Biochemist: The target is the large ribosomal subunit protein uL24, with this sequence: MAKIKKGDQVIVIAGKEKGKQGTVLSVSEDRVKVEGLNLVKKHQKPNRVTGAEGGIVTQEASLHISNVAVFNATTQKADRVGYQVDENGAKTRVYKSNGESVAVAK

The starting design is a 75-residue minibinder: GPRYMPKEEVENFFGLDITVVDRFRDDEGYWVLEFRVVDGTMISDDKVDEFVEYYENVVNVLVSEDGLYNVFVEN

Here is the predicted structure of the unmutated complex.
């Protein structure tokens, strides 16, 4: 089973965000951040060097990876990602439901 | 050494008991303590801002609508 990567389209399969979709912004250990999902208030420190102002902003918090699945736009369903070995022995990511290659973000 | 914000520091600063929900490293390598307040008290925005400014090693704090807190520290 291939791991979820930055740029993957995912759908939330459990929890308060269930059914929502988005693009993976980052992956860390057992957690992912997904654009537009699990929004929280962020209390941040002023930074005089960078010019950052302190205060409260809205930001994505991480979701546990078990709560998301890769979304297959062709089937319009949650899917899993596997590997397919080509004739040169190189692995490519494919959707398990239909064998299509997982789209590569530019 | 590098490690999460101590539970006791959080409890002492806010005068509240907390339950640690998780501890993890984020995508930038910060140490994260995830907690809820035991009795469900929502800590005021002003007190959270005071906490962030009080501790030099605290980078930020995230607060969910339902009272889940993440404290990010650098070491």
């Amino acid at each position: 089973m291939a791991k979820i990567k930055k740029g993957d389209q995912v759908i939330v399969i459990a929890g308060k965000e269930k059914g929502k979709q988005g693009t993976v912004l980052s992956v860390s250990e057992d957690r992912v951040k997904v654009e537009g999902l699990n929004l929280v208030k962020k209390h941040q420190k002023p930074n005089r060097v960078t010019g950052a102002e302190g205060g409260i902003v809205t930001q994505e918090a991480s979701l546990h990876i078990s709560n998301v699945a890769v979304f297959n736009a062709t089937t319009q369903k949650a899917d899993r990602v596997g590997y397919q070995v080509d004739e040169n022995g190189a692995k490519t990511r494919v959707y398990k439901s239909n064998g299509e290659s997982v789209a590569v973000a530019k | 050494g590098p490690r999460y914000m101590p539970k006791e520091e959080v409890e002492n600063f806010f005068g509240l008991d907390i339950t640690v929900v998780d501890r993890f490293r984020d995508d930038e390598g910060y140490w994260v303590l995830e907690f809820r307040v035991v009795d469900g008290t929502m800590i005021s925005d002003d007190k959270v801002d005071e906490f962030v400014e009080y501790y030099e090693n605290v980078v930020n704090v995230l607060v969910s609508e339902d009272g889940l807190y993440n404290v990010f520290v650098e070491n």

Where does it sit?

Structural biologist: Its third strand pairs with the backbone of target K41 and H43, while its second helix covers target H43, K45 and I56. Acidic binder residues also meet target R31 and K33. All structures and binding effects here are computed, not measured.

Biochemist: Binder D49, in the second helix, hydrogen-bonds to target H43. Does D49→N compromise recognition of the target?

Structural biologist: No, predicted recognition is unaffected. Asparagine keeps the hydrogen bond, suggesting that the charge is dispensable, and binder V52 gains contact with target H43 and Q44. The starting design remains the parent, which changes only when a mutant beats it.

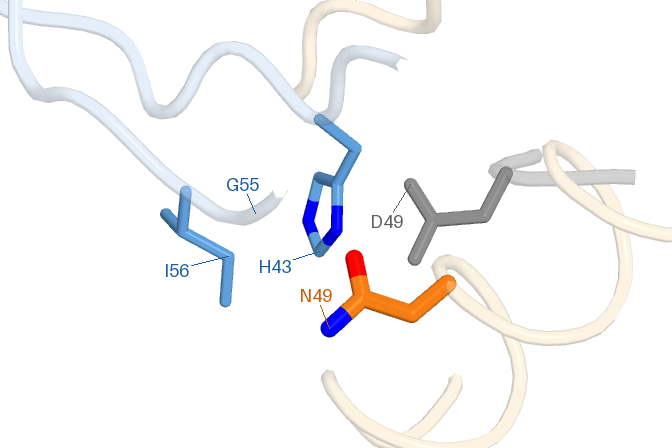
D49→N beside target H43, G55 and I56, with the old side chain gray, the new one orange and target residues blue. Each close-up shows one of several predicted models, with close polar atoms joined by dashes; the text goes by what most predictions agree on, which may be fewer bonds.

Biochemist: Neighboring V48 rests against target H43. What happens to binding in the V48→K mutant?

Structural biologist: It likely goes down sharply. No reliable bound arrangement emerges, perhaps because lysine brings positive charge into a nonpolar contact on an already basic surface.

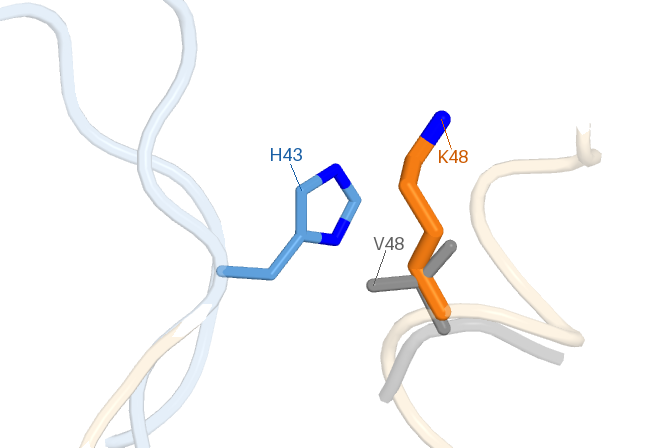
V48→K beside target H43.

Biochemist: Binder loop residue D27 hydrogen-bonds to target S26 and forms a salt bridge with K33. Does D27→E weaken or strengthen the association?

Structural biologist: It is predicted to do neither. Glutamate trades those contacts for one with target S28, and keeping the negative charge may be enough.

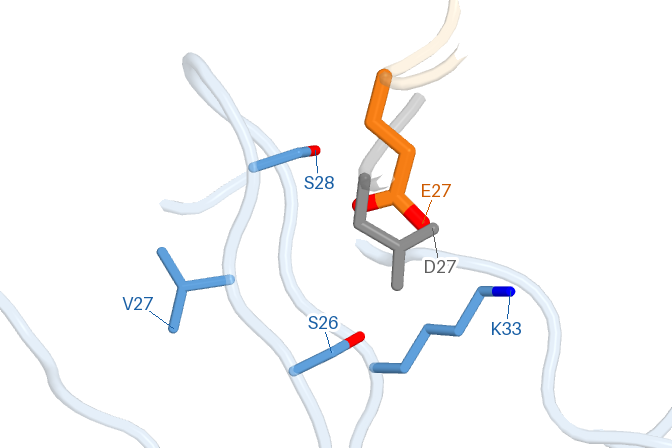
D27→E with target S26, V27, S28 and K33.

Biochemist: V52, in the binder's second helix, lies against target K45 and hydrogen-bonds to it through the backbone. Does V52→Y weaken the interaction?

Structural biologist: Yes, it weakens the modelled interaction. The binder can no longer be placed with confidence, possibly because the ring is too bulky here.

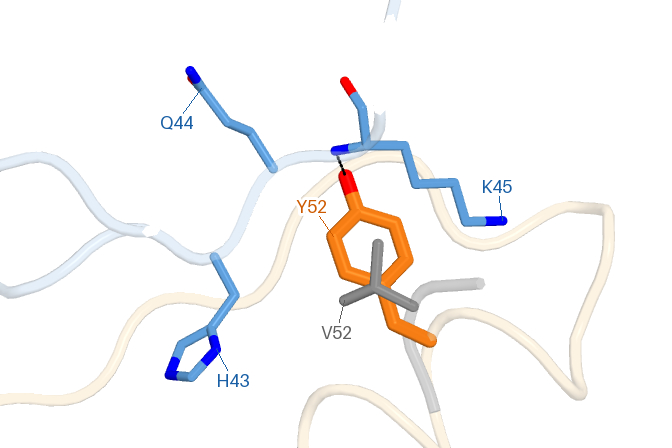
V52→Y with target H43, Q44 and K45.

Biochemist: Binder loop residue D39 has no lasting target contact, and V48 meets target H43. Does D39→S/V48→I strengthen or weaken the complex?

Structural biologist: It strengthens the predicted complex and becomes the parent. S39 stays unengaged, while I48 still touches H43. Isoleucine may fill that space better, but neither replacement is tested alone.

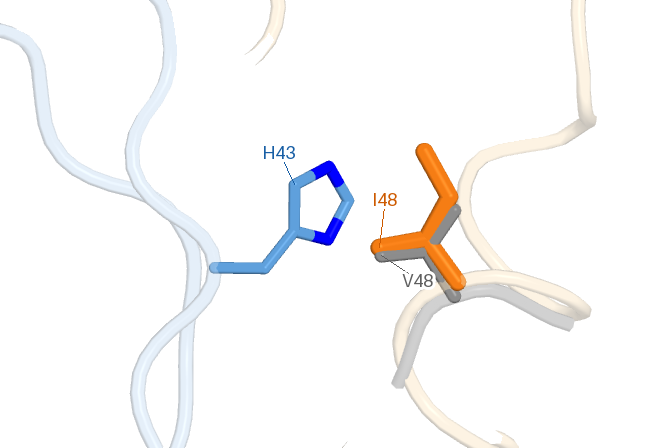
V48→I beside target H43.

Biochemist: Back to binder D27, which engages target S26 and K33. Does D27→Y compromise recognition?

Structural biologist: Yes, computed recognition is compromised. Tyrosine finds no stable partner, and binder D22, F24 and E34 all lose target R31. An acid here may help hold that whole patch in place.

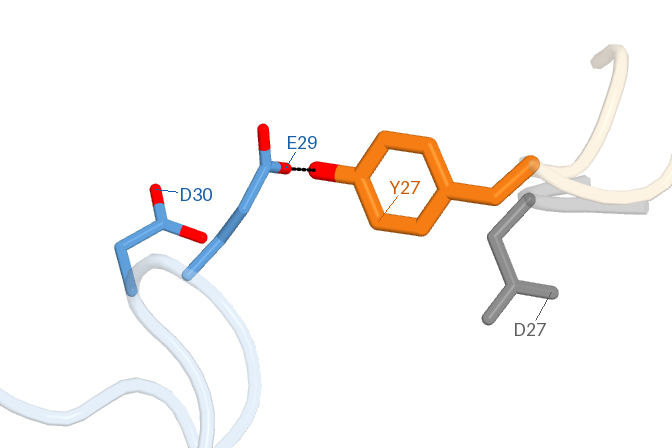
D27→Y near target E29 and D30, with the old binder laid onto the new pose.

Biochemist: Binder E74 sits in a loop without a steady target partner. What happens to binding with E74→K?

Structural biologist: It likely stays put. Lysine finds no partner either, which probably explains why the charge reversal is tolerated.

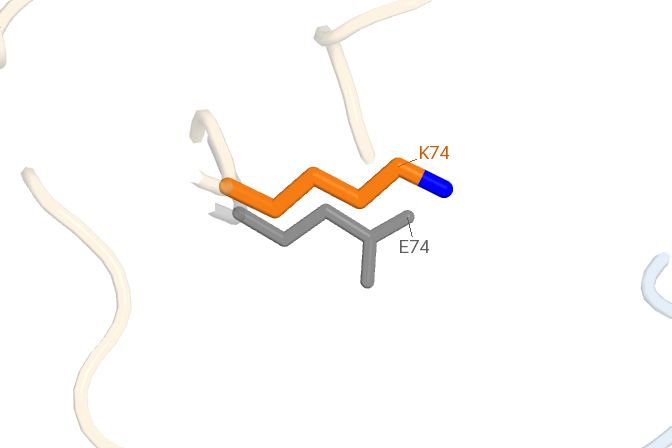
E74→K, with no target residue close enough to draw.

Biochemist: D26, in the binder's first strand, only grazes target S28. Does D26→Y weaken or strengthen the association?

Structural biologist: It greatly weakens the predicted association. Tyrosine makes no lasting contact, binder D22 loses target R31, and binder D27 loses target S26. The aspartate may support its neighbors through its charge or small size.

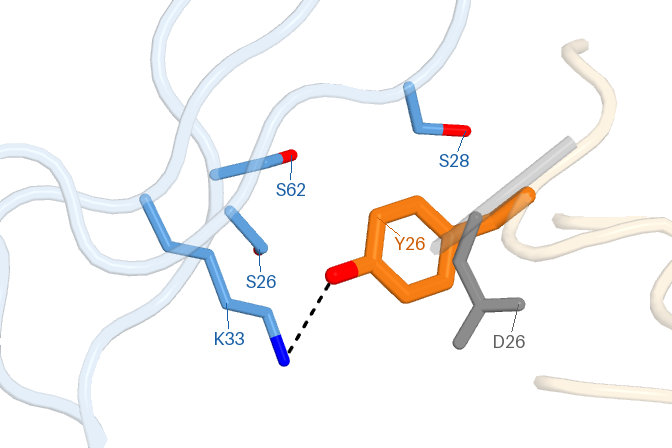
D26→Y with target S26, S28, K33 and S62.

Biochemist: The parent's I48 leans on target H43. Does I48→Q weaken the interaction?

Structural biologist: Yes, the predicted interaction is far weaker, with no dependable docking. Since neutral glutamine fares badly, as lysine does, the position seems to need a hydrophobic side chain.

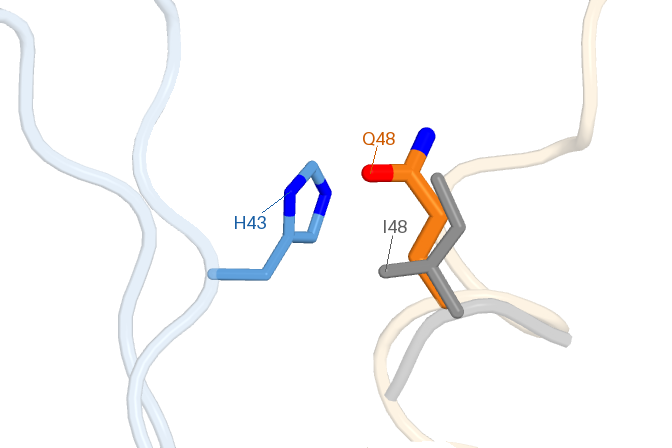
I48→Q beside target H43.

Biochemist: Take binder D26 again, with its light touch on target S28. Does D26→F strengthen or weaken the complex?

Structural biologist: It weakens the modelled complex severely. Phenylalanine only brushes target S28 and K33, and the neighbors again lose their links to target R31 and S26. Both rings add bulk and remove charge, so either effect could be responsible.

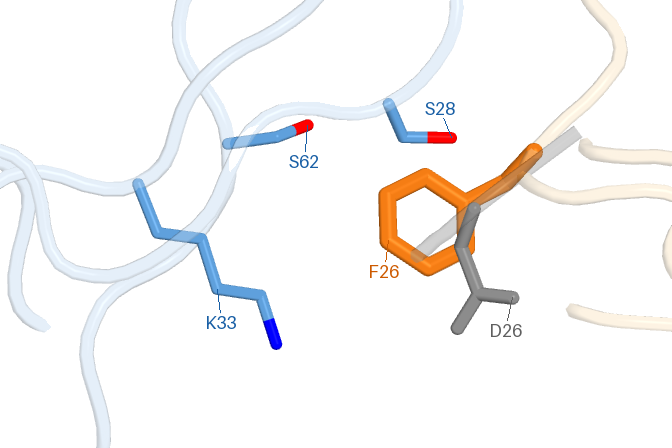
D26→F with target S28, K33 and S62.

Biochemist: In the binder's second helix, D49 hydrogen-bonds to target H43, and E53 contacts target P46. Does D49→S/E53→A compromise recognition?

Structural biologist: Yes, recognition is expected to suffer. S49 scarcely reaches target H43 and I56, A53 loses its contact, and some links to target R31 and S26 also go. Shorter side chains may seat the helix less well, though their effects cannot be separated.

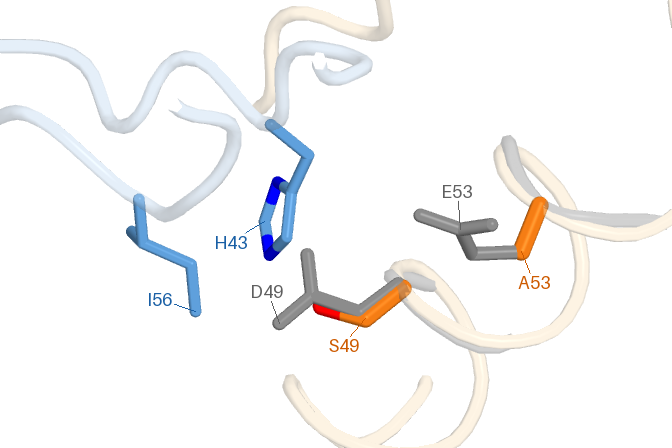
D49→S/E53→A with target H43 and I56, the old binder laid onto the new pose.

Biochemist: Binder loop residue E56 makes a backbone hydrogen bond to target K45. Does E56→Q weaken the interaction?

Structural biologist: No, the computed interaction is essentially unaffected. Glutamine keeps that bond, which presumably needs no side-chain charge.

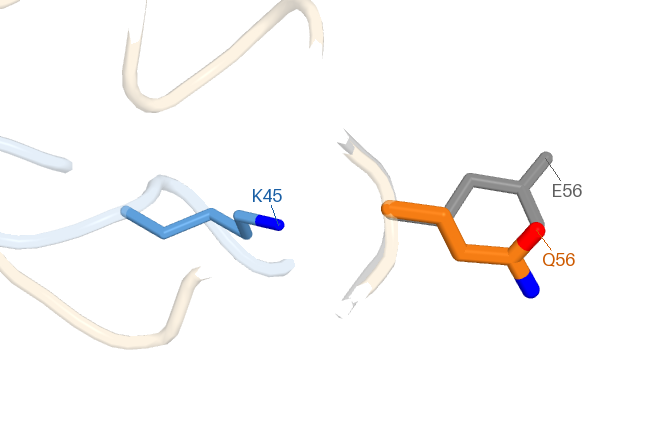
E56→Q beside target K45.

Biochemist: E65, in another binder loop, has no regular target contact. Does E65→D strengthen or weaken the complex?

Structural biologist: It strengthens the predicted complex and is carried forward. D65 forms a salt bridge with target K16, so the shorter side chain may position the same charge better.

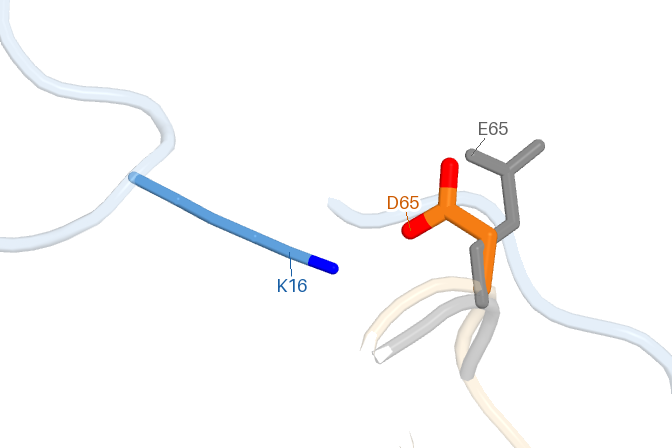
E65→D beside target K16.

Biochemist: N70, in the binder's fourth strand, lacks a steady target partner. Does N70→E compromise recognition?

Structural biologist: No, predicted recognition improves, making this the parent. E70 forms a salt bridge with target R31, which apparently outweighs the loss of packing between binder V63 and target K41.

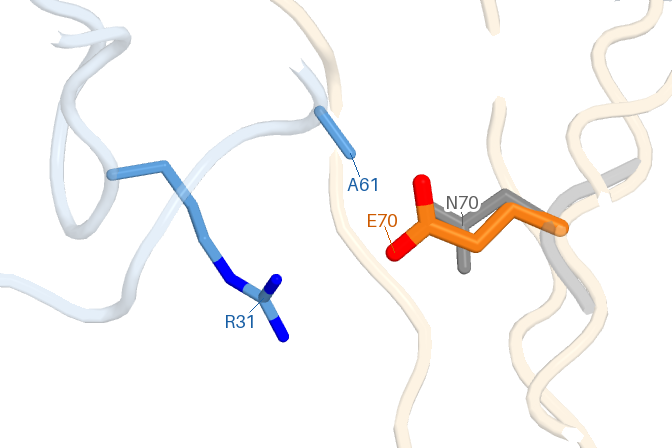
N70→E with target R31 and A61.

Biochemist: Binder I48 touches target H43, and L62, in the third strand, nestles against target V40, K42 and A61. What happens to binding with I48→Q/L62→V?

Structural biologist: It likely drops steeply, and no trustworthy complex emerges. I48→Q alone is similarly damaging in an earlier parent, so this says little about L62→V.

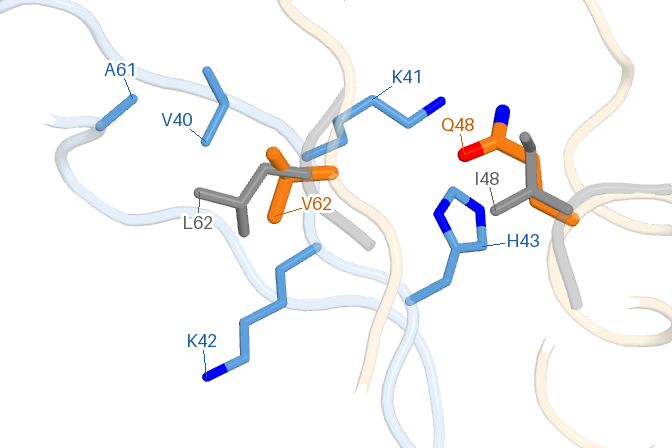
I48→Q/L62→V with target V40, K41, K42, H43 and A61.

Biochemist: Binder E34, in the second strand, pairs with target R31. Binder D45, in the second helix, pairs with target K41 and touches H43 and I56. Does E34→Q/D45→S weaken or strengthen the association?

Structural biologist: It does neither in the predictions. Both salt bridges give way to glancing contacts, and binder E70 also loses target R31. The contacts don't explain why this costs so little.

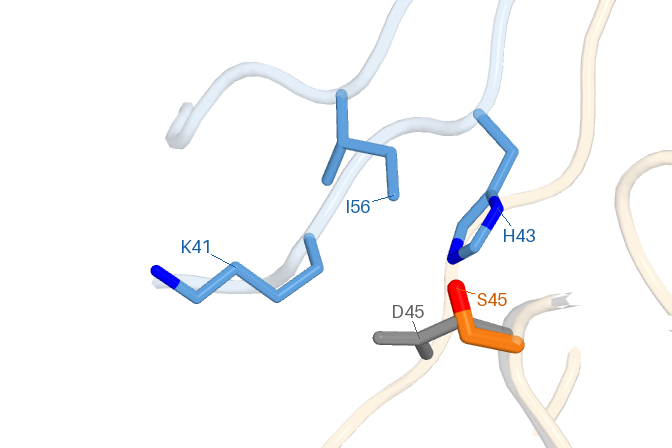
D45→S with target K41, H43 and I56.

Biochemist: V59, in the binder's third strand, skims target H43, Q44 and K45. Does V59→D weaken the interaction?

Structural biologist: No, the modelled interaction is about the same. Aspartate touches those residues just as lightly, so this side chain probably contributes little.

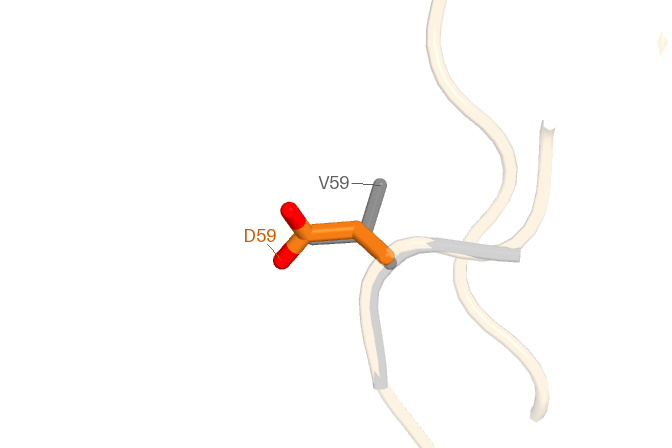
V59→D, with no target residue near enough to show.

Biochemist: Binder loop residue Y55 hydrogen-bonds to target K45 through its backbone. Does Y55→V strengthen or weaken the complex?

Structural biologist: It is expected to do neither. Valine preserves the bond, suggesting that the ring is unnecessary, although binder N60 loses contact with target Q44.

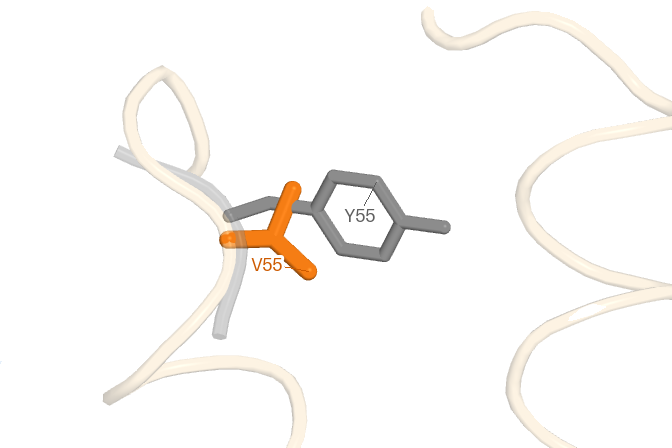
Y55→V, with no target residue within drawing range.

Biochemist: Which design is best overall?

Structural biologist: The one carrying D39→S/V48→I/E65→D/N70→E, which is predicted to bind far better than the start: GPRYMPKEEVENFFGLDITVVDRFRDDEGYWVLEFRVVSGTMISDDKIDEFVEYYENVVNVLVSDDGLYEVFVEN

Its interface is modelled with confidence, though here the salt bridge to target K16 comes from binder D66 rather than D65.

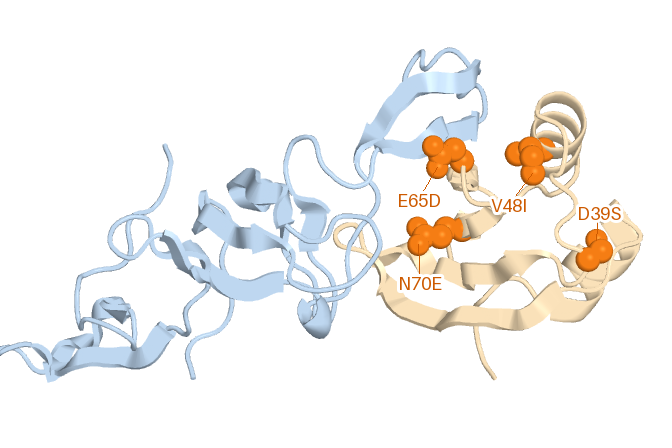
The final complex, with the target pale blue, the binder pale orange and side chains that differ from the start as orange spheres.

Biochemist: So what does this target want from a binder?

Structural biologist: The predictions favor a paired strand and a hydrophobic contact, surrounded by acids. Binder V61 and V63 bond to the backbone of target H43 and K41, with L62 packed alongside. Position 48 calls for a branched hydrophobic residue against target H43, position 52 suits compact valine, and position 49 accepts aspartate or asparagine as a hydrogen-bond partner.

Around that core, they favor aspartate at binder position 26, either acid at 27, aspartates at 65 and 66 near target K16, and E70 joining D22 and F24 at target R31. Not every salt bridge is essential, as E34→Q/D45→S suggests, and binder positions 55, 56, 59 and 74 tolerate the replacements tried. The predictions argue against lysine or glutamine at 48, aromatic rings at 26, 27 or 52, and shortening 49 and 53 together.